Interviewer: The target is LPS-assembly lipoprotein from Rhodospirillales, possibly just one domain of it. Proteins of this family help deliver lipopolysaccharide to the bacterial outer membrane. The binder is an 82-residue minibinder.
Target: MGWPGTVGRRSLLGMLPALLAGCGFQPLYGSGRGGPAATPEMAQISIPPIPDRAGQMLRNELRDRLVPTGLPDKPRWRLDVSFKETKNDLVILRDATATFAKYVGDAKWVLVDLATDAPATKGQSRRIASYSISSSEFASLQAEEDARRRVVTGIAEDIRLRLGLFFKRGG
Starting binder: DSALEKLVKAAKEEPDQGVMALVIYLDLQGYSIEKAIELMKEVAKKNKEKVLKGLRDVLKAFEDDPNMVRLVERIIEAVEAQ
What does the site look like?

Designer: It is mostly strands, with one loop beside them. The strand residues include the target's R78, D80 to K84, D106 to V110, D117 to P119, and K122 to Q124; the loop supplies P48 to D52. So greasy patches around F83, W109, V110, P51 and P119 sit among charges: lysines K84, K108 and K122, and acids D52, D80, D106 and D117.

The starting binder lays helix 2 across the middle. There L28 rests against the target's S82, F83, K84 and D106, I24 against S82 and K108, and D27 forms a salt bridge with K108. Helix 4 brings K53 to D117, F62 to K108, V110 and K122, and D57, K60 and A61 to P119. Helix 1 touches the loop, with L7 against P51. The structures and outcomes here are all model predictions, and no experiment has tested them.

Interviewer: Start with a variant carrying Q17R, A21I and L28Y. Q17 is in a loop, and the other two are on helix 2. What happens?

Designer: It ranks lower than the starting design, so none of the edits is kept. In the incumbent, Q17 lies against the target's R78, A21 makes a backbone H-bond to S82, and L28 covers S82, F83, K84 and D106. The variant's own placement is too uncertain to read new contacts. One possible reason is that R17 brings a positive charge towards the target's positive R78, but the three edits can't be separated.

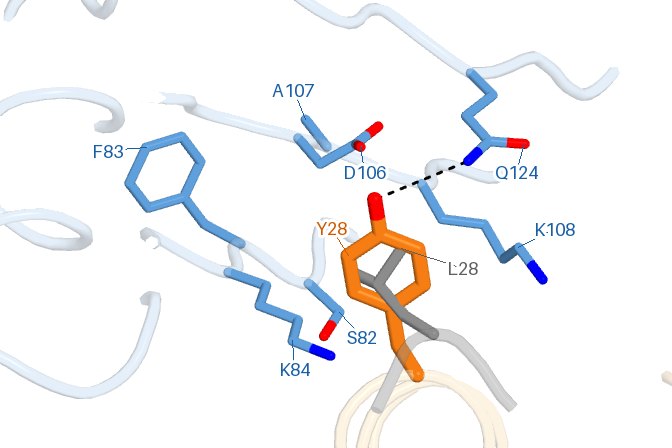
Close-up of L28Y, with the old side chain in gray, the new one in orange and target residues including S82, F83, K84 and D106 in blue. Each close-up shows one of several predicted models, with close polar atoms joined by dashes; the text goes by what most predictions agree on, which may be fewer bonds.

Interviewer: The starting design is still the incumbent. What about I24L, Q29N and K60R, two on helix 2 and one on helix 4?

Designer: This variant far outperforms the incumbent in silico, and all three edits carry forward. I24 touches the target's S82 and K108; L24 instead reaches D80, K108, W109 and V110. N29 keeps only a slight contact with K84, where Q29 had a fuller one, and R60 stays against P119 as K60 did. The whole pose also shifts. The new nonpolar contact between L24 and the target's W109 and V110 probably helps, though no variant isolates it.

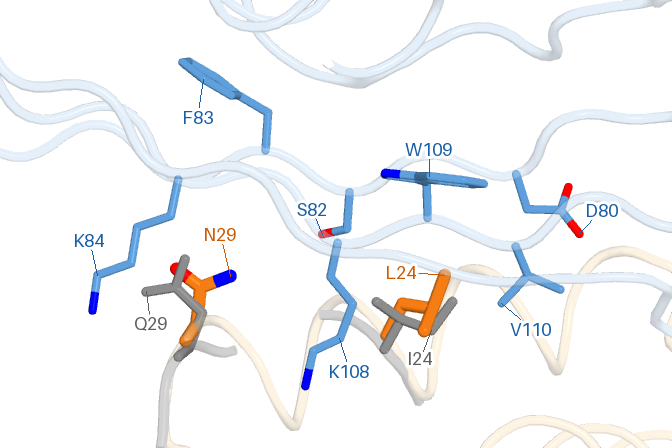
Close-up of I24L and Q29N, with target residues including D80, K84, K108, W109 and V110.

Interviewer: On that new incumbent, consider Y25R with L28E, both on helix 2.

Designer: The pair is predicted to be very harmful, and the incumbent stands. Y25 has only a marginal contact with the target's S82, while L28 is a main contact, lying over S82, F83, K84 and D106. No reliable placement emerges for R25 or E28. A likely factor is that E28 puts a charge where a nonpolar side chain had met F83, but Y25R changes at the same time.

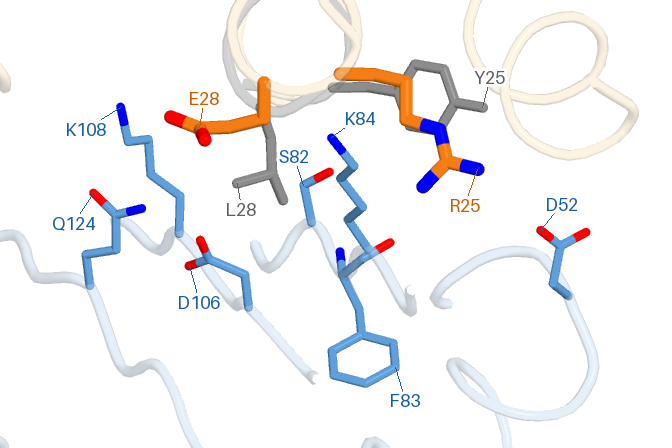
Close-up of Y25R and L28E laid onto the earlier design's pose, with target residues including S82, F83, K84 and D106.

Interviewer: Now a single edit, E63D, in the loop after helix 4.

Designer: It ranks higher than the incumbent and becomes the new one. Neither E63 nor D63 has a steady contact with the target, and the negative charge is the same. As the only edit, D63 gets the credit, but the contacts don't explain why it helps.

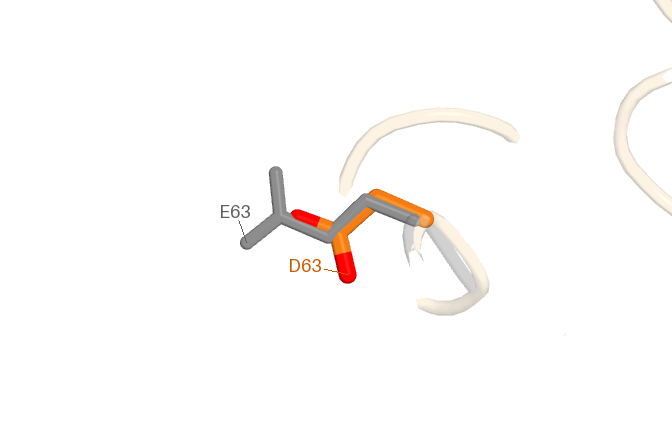
Close-up of E63D, where no target residue is close enough to be drawn.

Interviewer: With D63 in place, what do A3K, L7F and L24M do? Two are on helix 1 and one is on helix 2.

Designer: Together they are predicted to diminish binding greatly, so they are dropped. In the incumbent, A3 and L7 both sit against the target's P51, and L24 touches D80, K108, W109 and V110. The replacements have no dependable positions. F7 and M24 are still nonpolar, so loss of greasiness is not an obvious cause there; K3 does add a charge beside a proline. The contacts don't settle which edit does the damage.

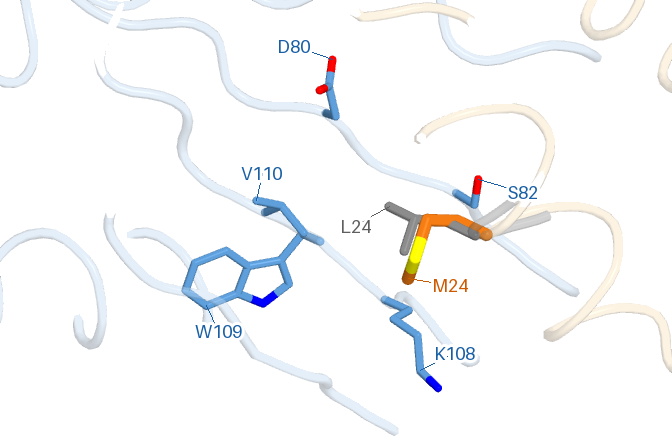
Close-up of L24M laid onto the earlier design's pose, with target residues D80, S82, K108, W109 and V110.

Interviewer: Next, L4I, D27A and R60E, one each on helices 1, 2 and 4.

Designer: The variant ranks far lower, and the incumbent is unchanged. L4 has no steady contact with the target, D27 holds a salt bridge with K108, and R60 lies against P119. The new side chains can't be placed with confidence. Alanine has no charge, so D27A must give up the salt bridge to the target's K108, which plausibly contributes to the drop. How much belongs to the other two edits is unknown.

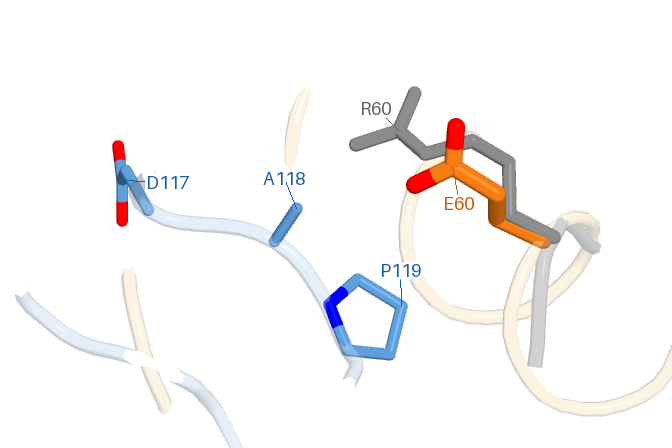
Close-up of R60E laid onto the earlier design's pose, with target residues D117, A118 and P119.

Interviewer: And A3E, L28K and R60E, again spread over helices 1, 2 and 4?

Designer: This combination is predicted to destabilize the complex severely, and nothing is kept. It disturbs three contacts: A3 with the target's P51, L28 with S82, F83, K84 and D106, and R60 with P119. The model gives no trustworthy position for their replacements. K28, like E28 before it, swaps a nonpolar side chain for a charged one next to F83, which may be part of the cost.

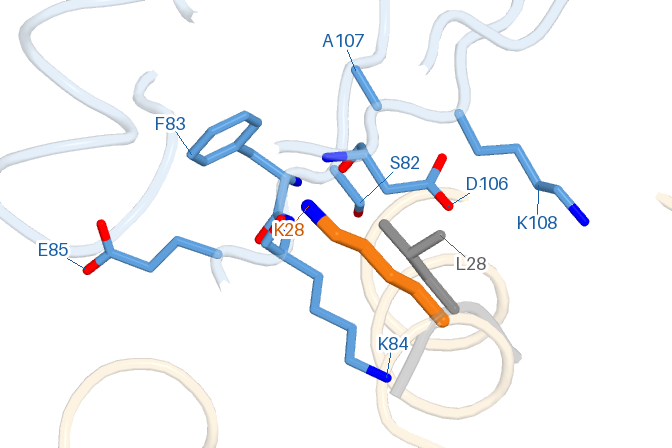
Close-up of L28K laid onto the earlier design's pose, with target residues including S82, F83, K84 and D106.

Interviewer: Consider D16S, L28M and D64E. D16 and D64 are in loops, and L28 is on helix 2.

Designer: It underperforms the incumbent by a wide margin in silico, so the incumbent stays. D16 sits at the edge of contact with the target's R78, L28 is in its central place, and D64 forms a salt bridge with K122. The variant's interface can't be read reliably. M28 is still nonpolar and E64 still negative, so the size of the drop is hard to explain. D16S does remove a negative charge near R78, which might matter.

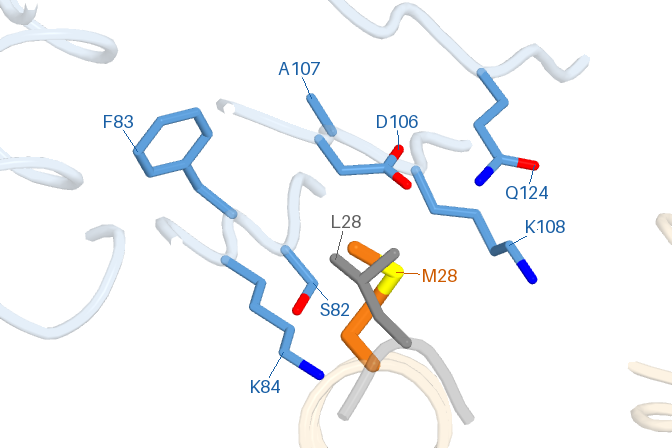
Close-up of L28M, with target residues including S82, F83, K84, D106 and K108.

Interviewer: What about L24I with L28A on helix 2? The first returns position 24 to its starting residue.

Designer: Predicted binding falls sharply, and both leucines stay. L24 touches the target's D80, K108, W109 and V110, and L28 covers S82, F83, K84 and D106. Neither new side chain has a settled pose. Alanine is much smaller than leucine, so A28 probably leaves part of that nonpolar contact unfilled. The share due to I24 can't be told.

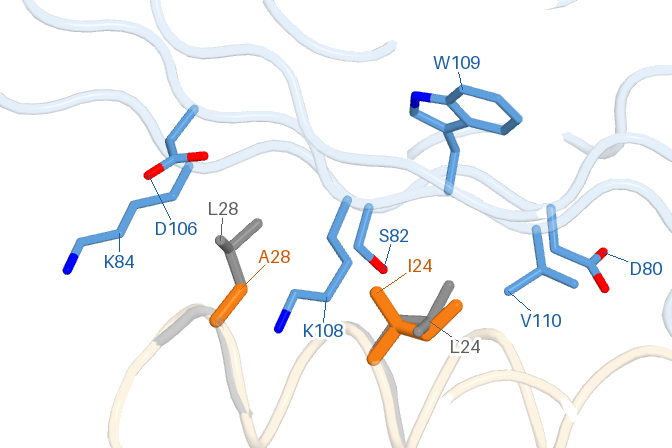
Close-up of L24I and L28A laid onto the earlier design's pose, with target residues including D80, S82, K84, W109 and V110.

Interviewer: Here is another single edit: D57E, on helix 4.

Designer: Alone, it is predicted to be strongly harmful, and D57 remains. D57 rests against the target's P119. E57 makes only glancing contact with R78, D117 and P119. Elsewhere, L24 loses W109, and K53 loses its H-bond to the backbone of D117. The charge is the same but the side chain is longer, so size is the likely problem.

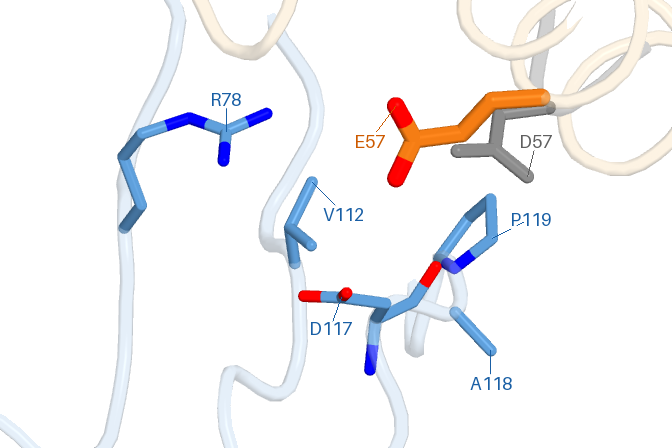
Close-up of D57E, with target residues R78, V112, D117, A118 and P119.

Interviewer: Then M20E and L24F, both on helix 2.

Designer: They rank far below the incumbent, which keeps M20 and L24. M20 lies against the target's D80 and V110, and L24 against D80, K108, W109 and V110. The variant has no reliable pose. E20 would place a negative charge near the target's negative D80, a probable source of repulsion. Whether F24 also hurts is unresolved.

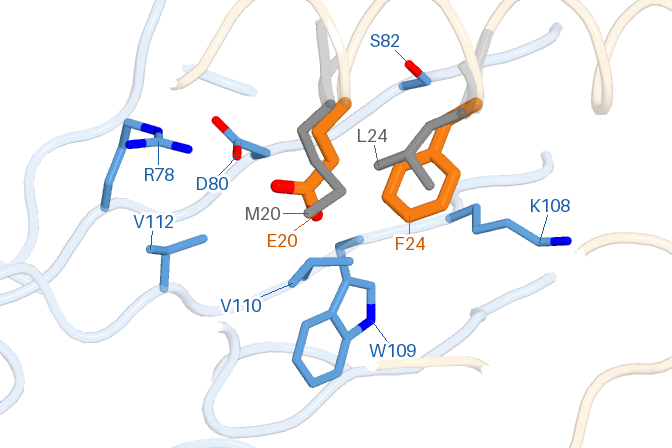
Close-up of M20E and L24F laid onto the earlier design's pose, with target residues including D80, K108, W109 and V110.

Interviewer: How does N29Y with F62Q do, on helices 2 and 4?

Designer: The pair is predicted to weaken the complex greatly, so neither edit is adopted. N29 touches the target's K84, while F62 covers K108, V110 and K122. The replacements' contacts are too uncertain to describe. Glutamine is polar and not aromatic, so Q62 likely gives up nonpolar contact with V110, though N29Y may share the blame.

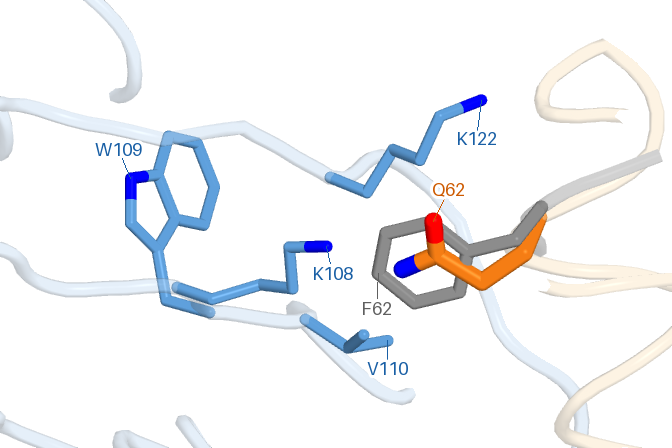
Close-up of F62Q laid onto the earlier design's pose, with target residues K108, W109, V110 and K122.

Interviewer: Take L7Y and F62W, on helices 1 and 4.

Designer: The two together are predicted to boost binding, and both carry forward. L7 touches only P51. Y7 keeps that contact, adds S82, and its side chain forms an H-bond to the backbone of the target's F83. W62 keeps K108 and K122 and gains G123, but loses V110.

There are changes elsewhere too. K6 now meets P51 and forms a salt bridge with D52, and D16 makes a backbone H-bond to R78. In exchange, A3 leaves P51, and L24 leaves D80 and V110. Tyrosine's hydroxyl allows an H-bond that leucine cannot make, a plausible gain, but the edits are not separated.

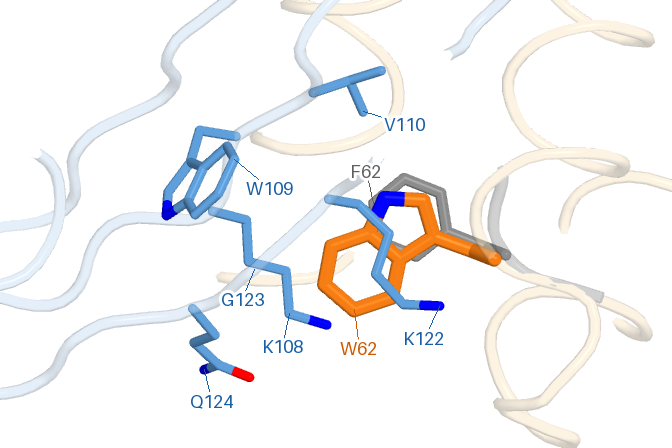
Close-up of F62W, with target residues including K108, V110, K122 and G123.

Interviewer: On this incumbent, try Y7L, L28K and R60E, which sit on helices 1, 2 and 4.

Designer: The variant ranks far lower, and Y7 stays. Y7 has its contacts with the target's P51, S82 and F83. L28 now covers S82, F83, K84, D106, A107 and K108 and makes a backbone H-bond to K84; R60 is against P119. None of the replacements is placed confidently. L7 cannot make the side-chain H-bond to F83's backbone, one likely loss among three simultaneous changes.

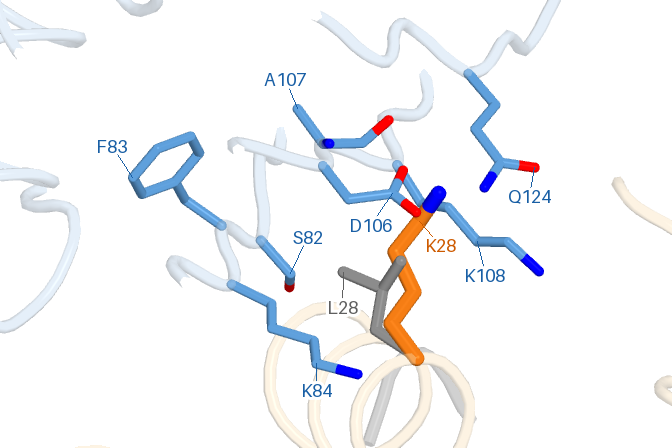
Close-up of L28K laid onto the earlier design's pose, with target residues including F83, K84, D106 and K108.

Interviewer: And Y7N, L28E and A61L, on the same three helices?

Designer: They are predicted to be very harmful together, and the incumbent holds. Y7 and L28 have the contacts just described, while A61 touches the target's V110 and P119 and makes a backbone H-bond to K122. The new contacts can't be trusted. E28 again replaces a nonpolar side chain with a charge, this time near the target's negative D106 as well, which probably costs something. N7 and L61 may also contribute.

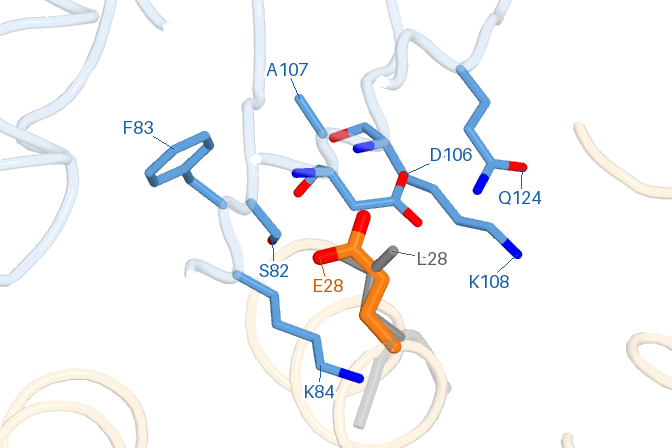
Close-up of L28E laid onto the earlier design's pose, with target residues including F83, K84, D106 and K108.

Interviewer: That completes the variants. Which design is the overall best?

Designer: It is the one with L7Y, I24L, Q29N, K60R, F62W and E63D. It ranks far above the starting design, and its interface is predicted with confidence.
Final binder: DSALEKYVKAAKEEPDQGVMALVLYLDLNGYSIEKAIELMKEVAKKNKEKVLKGLRDVLRAWDDDPNMVRLVERIIEAVEAQ

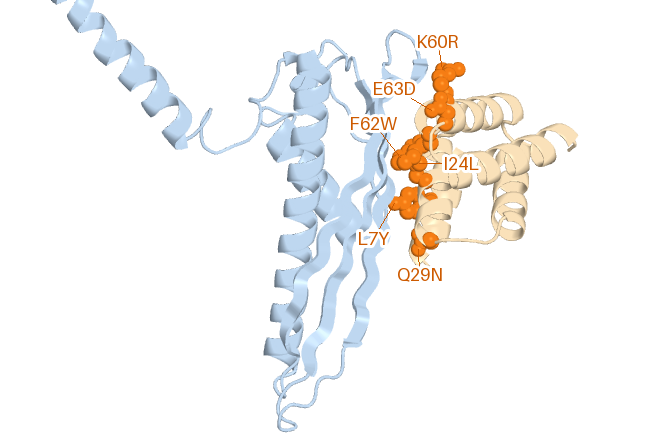
The whole final complex, with the target in pale blue, the binder in pale orange and the side chains that differ from the start as orange spheres.

Interviewer: So what does this target want from a binder?

Designer: The predictions favor a nonpolar center on helix 2. Leucine at 28 is the safest choice: Y, E, K, M and A all appear in variants that rank lower, though always alongside other edits. Leucine is also favored at 24, where I, M and F fare poorly in company. M20 suits the patch by D80 and V110, and an acid there looks risky.

Around that center, charges should be matched. D27 and D65 pair with the target's K108, D64 with K122, K53 with D117, and K6 with D52. Of these, only D27 and D64 are ever edited, and never alone.

On helix 4, the evidence for D57 is the clearest, because lengthening it to glutamate is harmful by itself. An aromatic side chain is favored at 62, with W in the best design and Q in a losing pair. Arginine at 60 is preferable to glutamate, which appears only in losing combinations. Keeping A21 and A61 small is sensible but less certain, since their larger replacements are tested only in groups.

On helix 1, Y7 offers both ring and hydroxyl, and adding a charge at A3 is best avoided. D63 helps on its own, for reasons the contacts don't reveal.